# Substitutions in a nanobody against a cyanobacterial L,D-transpeptidase domain

The surface covered by this nanobody consisted mostly of β-strands, bordered by helical and loop residues. It offered aromatic and aliphatic side chains, exposed backbone groups and several lysines. It belonged to an L,D-TPase catalytic domain-containing protein from Cyanophyceae, of which the sequence below may be a single domain.

Target: MKNQNYPDWMQRLKIFVAGAAVSLSVASLGTGAVWANSPNETIKQTIATLQKSDQRWIHIDLSKQKLIAWEGSKPVYAIVISSGKKSTPTRTGTFKIQSKLKTTRMRGRDYDVPNVPHAMFYEGNYGIHGAYWHKRFGTPVSHGCVNLAPNHAKWLFKWASVGTDVVIQK

Starting nanobody (VHH): QVQLQESGGGLVQPGGSLRLSCAASGDISGYFLWGWYRQSPGKQRELVATILVNGNTDHVYSVKGRFTISRENAKNAWYLQMNSLKPEDTGVYYCHAESNSFPDSWGQGTQVTVSS

Predicted structure:
């Protein structure tokens, strides 16, 4: 997409977030029992499954502004984060890292940030990345991405792979 | 689920130091993350520092270099050493623990007041 002020991926992200009121889950039972689990119940089930595995996965708690890197049921690293502010909240749910860029430029309607370090995208243009331009870790100030101090972002980038599960709740 | 008790709060002048302690009673098996939170007047409770079962720590930027979290496994206790205290550090400090098996545990809070 060639739109420099409103990259297509940023537009889709904003629209997708605004329209992503989803719930859902299984309909294998009869119609009276076809009710999808709430988003919170789906997240809990995913966590339970991941904790019984030997996979690497990332847990983000928005209410505590905290990220934990897990290997199955073993926590290996804990990071203070800055997620999306109230007007541009970070979306909860279960995701997978789709792409990793050692550096990238991030642009939107009211920001243009060069050389963003260690970006890992998990839903369209939303990702986990380093943030060298502020030090507000512990306070949600971003436009929806999960901001880490640059040294933590470097560690997490080396540890995680495309396909690593990202679970975001609260 | 463990019960948590803070101690070590009080009144101190700017530039002073305090050491907060949290003691856990009960079985700490399955707990993997310990922390300190604070609530300043008129603000929401905020994370201050965390320590993971493997010893990894992190601190919010406003206290980095001044506060240090530590844990003493043998005593089921963790601490917040607070140096170079500022009036902005005034608030109620809560200790906190997370478990795979139980809801989060919180202390009752201890008042820290930094004023001349």
């Amino acid at each position: 997409m060639k739109n420099q002020n409103y990259p297509d991926w940023m537009q889709r992200l904003k629209i997708f977030v605004a329209g992503a009121a989803v719930s859902l889950s299984v309909a294998s039972l009869g119609t009276g029992a076809v009710w999808a689990n709430s988003p919170n119940e789906t997240i809990k089930q995913t966590i339970a499954t991941l904790q019984k595995s030997d996979q690497r996965w990332i847990h983000i708690d928005l209410s505590k502004q905290k990220l934990i890197a897990w290997e199955g049921s073993k926590p290996v690293y804990a990071i203070v984060i800055s997620s999306g502010k109230k007007s541009t909240p970070t979306r909860t749910g279960t995701f997978k890292i789709q792409s990793k860029l050692k550096t990238t430029r991030m642009r939107g309607r009211d920001y243009d940030v060069p050389n963003v370090p260690h970006a890992m995208f998990y839903e369209g243009n939303y990702g986990i990345h380093g943030a060298y331009w502020h030090k507000r870790f512990g306070t949600p100030v971003s436009h929806g991405c999960v901001n880490l101090a640059p040294n933590h972002a470097k560690w997490l980038f080396k540890w995680a792979s495309v396909g690593t599960d990202v679970v975001i709740q609260k | 689920q463990v019960q948590l008790q803070e101690s070590g709060g009080g009144l101190v002048q700017p530039g002073g130091s305090l050491r907060l302690s949290c003691a856990a009673s009960g079985d700490i098996s399955g707990y993997f993350l310990w922390g300190w939170y604070r609530q300043s007047p008129g603000k929401q409770r905020e994370l201050v520092a965390t320590i993971l079962v493997n010893g990894n720590t992190d601190h919010v930027y406003s206290v980095k270099g001044r506060f240090t979290i530590s844990r003493e496994n043998a005593k089921n206790a963790w601490y917040l050493q607070m140096n170079s205290l500022k009036p902005e550090d005034t608030g109620v400090y809560y200790c906190h623990a997370e478990s795979n098996s139980f809801p989060d545990s919180w202390g009752q809070g201890t008042q820290v007041t930094v004023s001349s």

All structures and changes in binding came from computation, not from experiment. Residues are numbered sequentially along each chain rather than by antibody convention.

At the start, the binder's CDR1 rested against target K66, W70 and P75, its CDR2 ran along the strand from P75 to V80, and its CDR3 reached Q51, K64 and K66. Each candidate carried one substitution and was compared with the incumbent, the best design up to that point.

## Candidate 1: D104→S

D104→S in CDR3 was predicted to impair binding. The aspartate had formed a salt bridge with target K64, whereas serine made a hydrogen bond to it. A neutral hydroxyl was probably a poorer partner for the lysine than a negative charge.

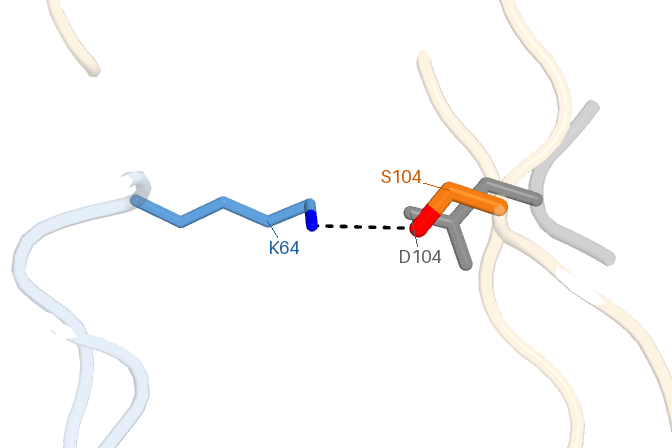
Binder D104→S beside target K64, with the old side chain in gray, the new one in orange and the target in blue. Throughout, dashed lines are the polar contacts of just the one model drawn; the text follows the consensus of the predictions, so the two can differ.

## Candidate 2: D58→Y

With D58→Y in CDR2, the nanobody ranked far worse. The aspartate had lain against target V80 and H152, hydrogen-bonding to the histidine and to the valine's backbone. The variant could not be placed reliably on the target, so crowding by the ring was only a possible explanation.

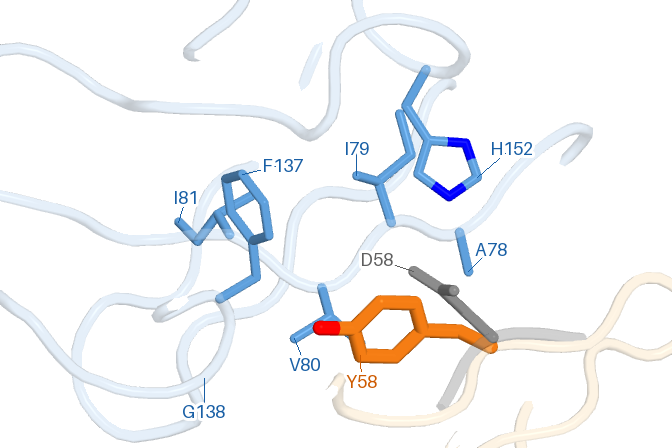
Binder D58→Y, overlaid on the earlier design's pose, near target V80, F137 and H152.

## Candidate 3: L52→Y

The predicted effect of L52→Y, also in CDR2, was strongly negative. Leucine had nestled against target P75, V76 and Y77. No dependable binding arrangement emerged with tyrosine, whose longer, rigid side chain and polar tip may have fitted this patch poorly.

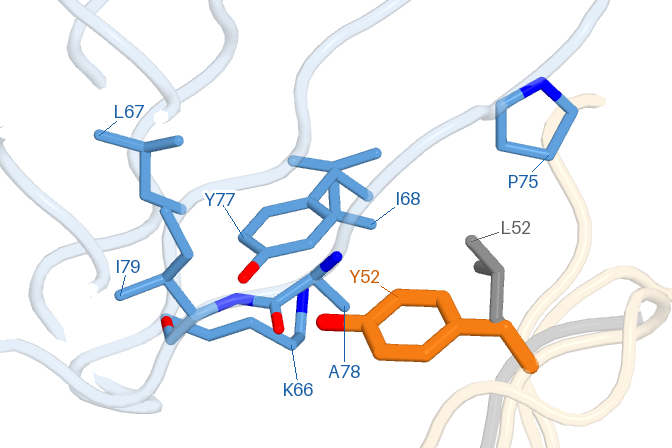
Binder L52→Y, overlaid on the earlier design's pose, near target I68, P75 and Y77.

## Candidate 4: D58→Q

D58→Q made the nanobody much less likely to bind, by the model. Its placement was too uncertain to show what replaced the aspartate's hydrogen bonds with target V80 and H152. Glutamine can form such bonds too, so its extra length may have been the difficulty.

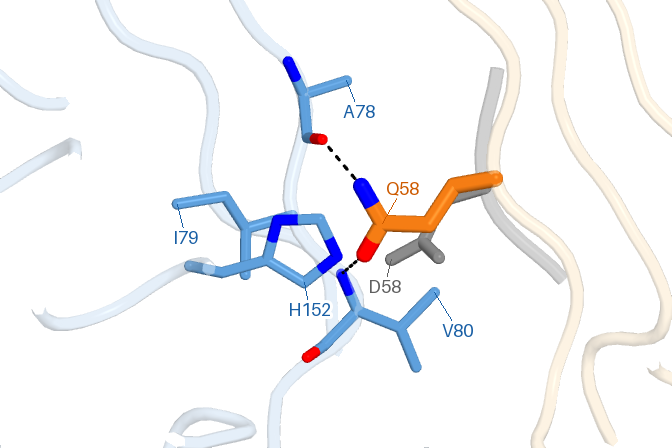
Binder D58→Q with target A78, I79, V80 and H152.

## Candidate 5: D58→A

D58→A was superior by the score and became the incumbent. Alanine gave up the contacts with target V80 and H152 and touched A78 instead. Elsewhere, binder L33 now met target I68, binder Y37 met K64, and binder V53 met P75.

Taken with the tyrosine and glutamine results, this suggested that a small side chain let the binder settle more closely. Hydrogen bonds do not always repay the cost of stripping water from a charged group.

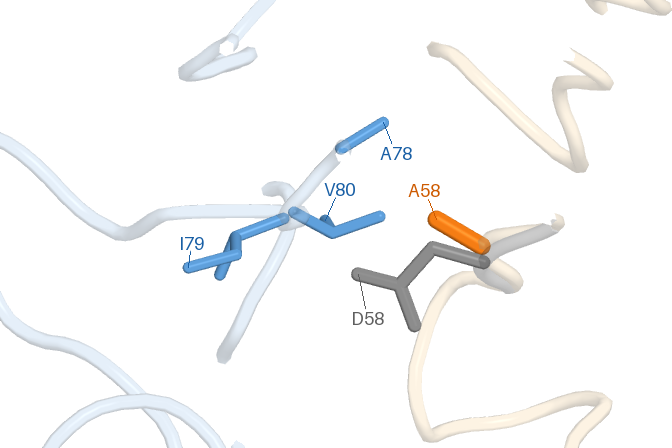
Binder D58→A near target A78, I79 and V80, with the old binder overlaid on the new pose.

## Candidate 6: N56→Q

N56→Q in CDR2 ranked about level with the incumbent and was not kept. Like asparagine, glutamine leaned on target Y77 and hydrogen-bonded to the A78 backbone. It also pressed against A78, but binder A58 lost its own contact there, perhaps making an even trade.

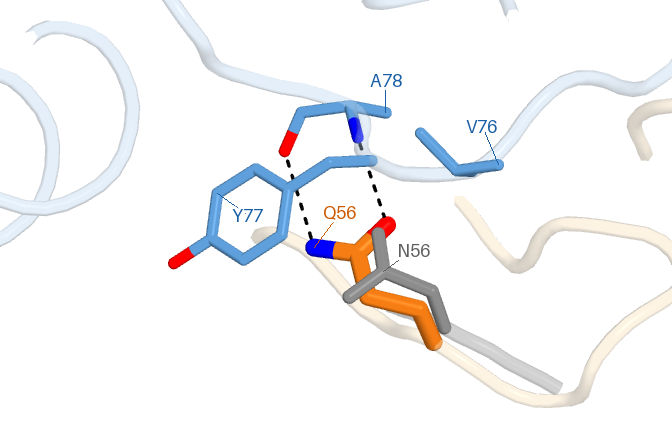
Binder N56→Q alongside target V76, Y77 and A78.

## Candidate 7: S105→L

S105→L in CDR3 was inferior by the score. Neither side chain engaged the target consistently. However, binder L52 lost touch with target V76, while binder E98 lost its contact with K64 and lay near the similarly charged target D61. Any harm therefore seemed indirect.

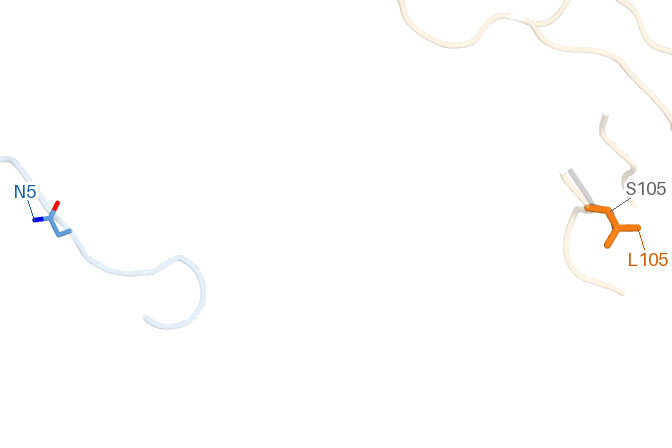
Binder S105→L with target N5.

## Candidate 8: S105→Y

S105→Y was predicted to impair binding severely. Tyrosine, like serine, found no lasting partner on the target, so the contacts did not explain the drop.

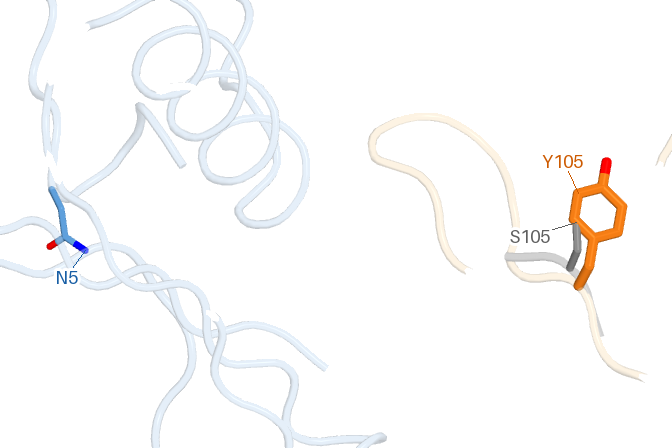
Binder S105→Y with target N5.

## Candidate 9: S105→V

The S105→V candidate ranked far worse, again without a stable target contact at that position. All three replacements were larger and more hydrophobic than serine, which may have helped CDR3 hold its shape.

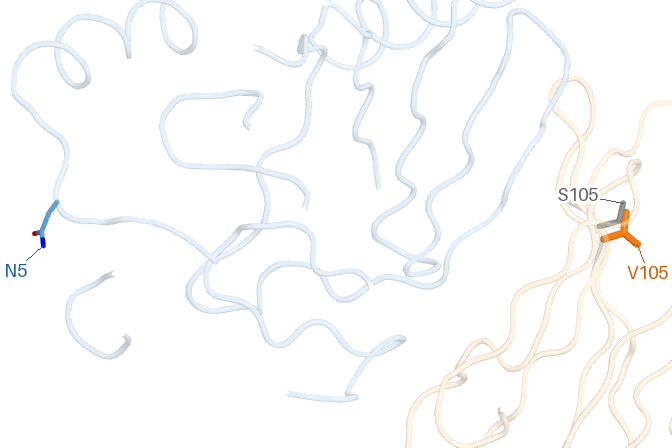
Binder S105→V with target N5.

## Candidate 10: E98→Y

For E98→Y in CDR3, the predicted effect was sharply negative. Glutamate had rested against target K64 and formed a salt bridge with K66. The variant's position on the target was unresolved, but losing a negative charge beside two lysines, adding bulk, or both could have been responsible.

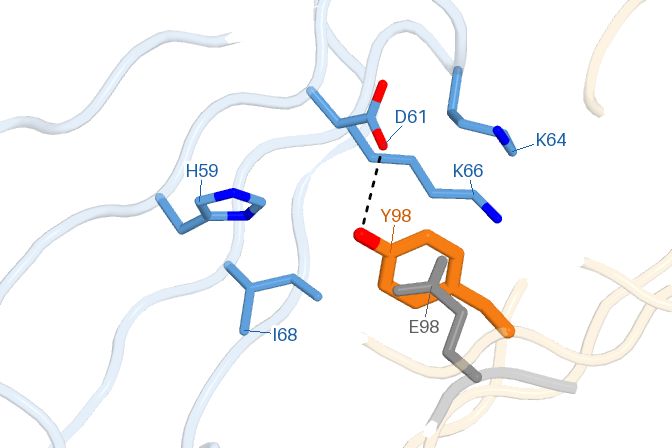
Binder E98→Y among target H59, D61, K64, K66 and I68.

## Candidate 11: L33→Y

L33→Y in CDR1 was far inferior by the score. Leucine had made contact with target K66 and I68, whereas tyrosine yielded no trustworthy complex to inspect. The ring may have been too large for that space.

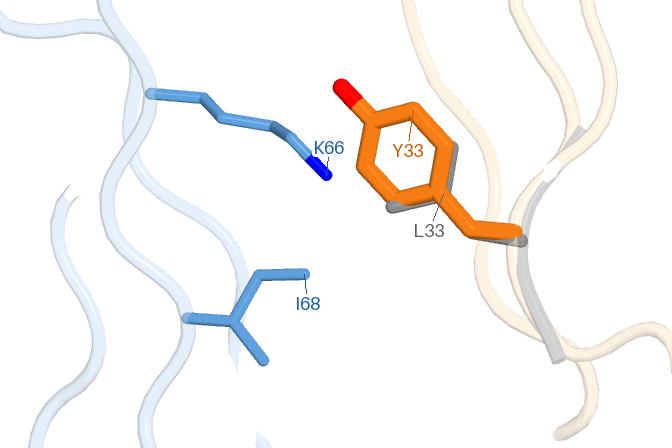
Binder L33→Y beside target K66 and I68.

## Candidate 12: L33→E

L33→E was predicted to improve binding greatly, making L33→E/D58→A the incumbent. Glutamate lost the contact with target I68, but still lay along K66 and added a salt bridge to it. Lysine has a hydrocarbon stem and a charged tip, and glutamate can complement both.

That pairing apparently outweighed the changes elsewhere: binder H96 and E98 no longer touched target K64, and E98 sat close to the negative charge of target D61.

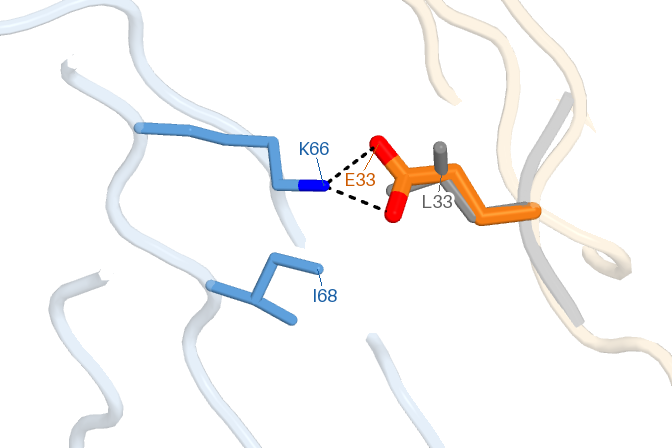
Binder L33→E beside target K66 and I68.

## Candidate 13: N56→Q

On this incumbent, N56→Q left the nanobody far less likely to bind, by the model. The asparagine's contact with target Y77 and its bond to the A78 backbone disappeared, and glutamine instead touched and hydrogen-bonded to H152.

The same substitution had been neutral when those strand contacts survived, which pointed to their loss as the cause. A result in one background did not transfer to another.

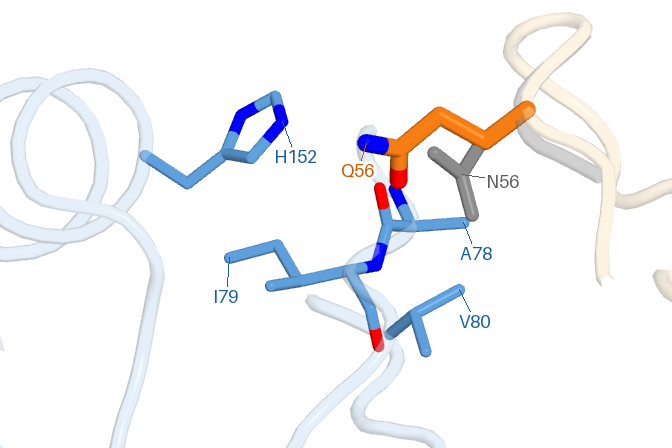
Binder N56→Q near target A78, V80 and H152, with the old binder overlaid on the new pose.

## Candidate 14: P103→E

P103→E in CDR3 had a positive predicted effect and was carried forward. Neither residue held a steady contact with the target. However, binder F102 gained a contact with target I47, as did binder F32 with I68, and the hydrogen bond between binder N100 and target Q51 became a backbone one.

Removing proline's constraint may have let the loop settle differently, although the added charge could also have contributed.

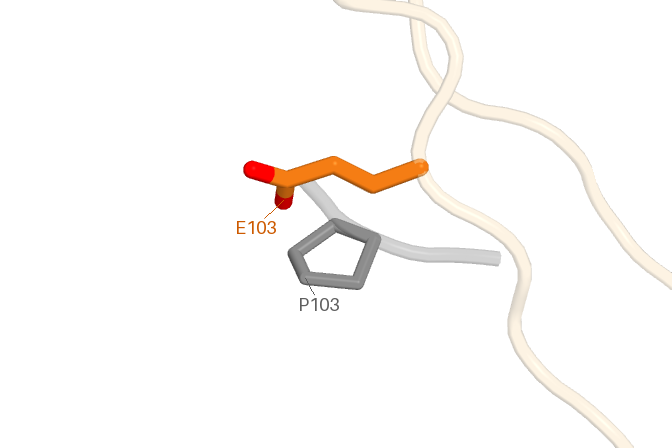
Binder P103→E, with no target residue near enough to be drawn.

## Candidate 15: E33→L

The reversion E33→L ranked worse, and the incumbent stood. Leucine still touched target K66 but could not form the salt bridge. Binder H96 regained its contact with target K64, while framework L47 lost one with K66. Glutamate was thus preferred at position 33 in two backgrounds, supporting the charge explanation.

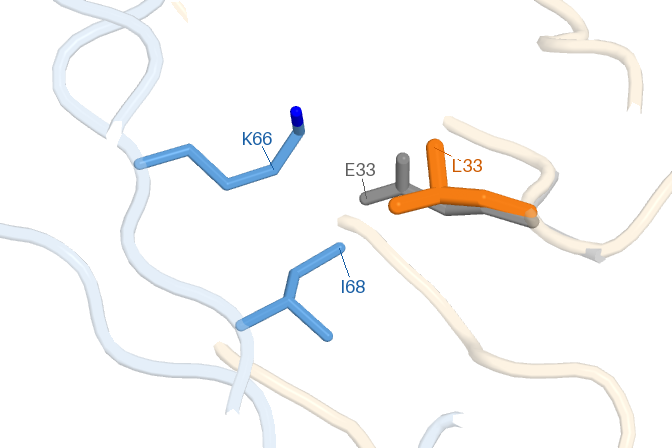
Binder E33→L beside target K66 and I68.

## The resulting design: L33→E/D58→A/P103→E

The best design carried L33→E/D58→A/P103→E. It ranked far better than the starting nanobody, and its interface was predicted with confidence.

Final nanobody: QVQLQESGGGLVQPGGSLRLSCAASGDISGYFEWGWYRQSPGKQRELVATILVNGNTAHVYSVKGRFTISRENAKNAWYLQMNSLKPEDTGVYYCHAESNSFEDSWGQGTQVTVSS

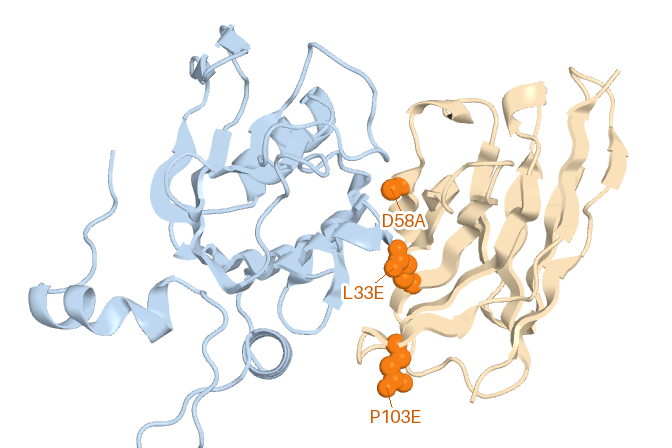
The whole final complex, with the target in pale blue, the binder in pale orange and the side chains from L33→E/D58→A/P103→E as orange spheres.

## What this target wanted from a binder

The predictions favored acidic side chains facing the target's lysines, with binder E33 and E98 paired to K66 and binder D104 to K64. Uncharged alternatives ranked worse at each position, even though E98 ended up near target D61.

Along the target strand from P75 to A78, they favored a compact CDR2: leucine at 52, a small alanine at 58, and asparagine at 56 bonding to the backbone. Binder N54 added further backbone bonds, while the aromatic F32 and F102 covered the patch around target W70, though these three were never varied.

In CDR3, the predictions preferred glutamate to proline at 103 and retained serine at 105, although neither steadily touched the target. The choices to avoid were tyrosine at 33, 52 or 98, long side chains at 58, larger hydrophobic residues at 105, and glutamine at 56 once E33 was present.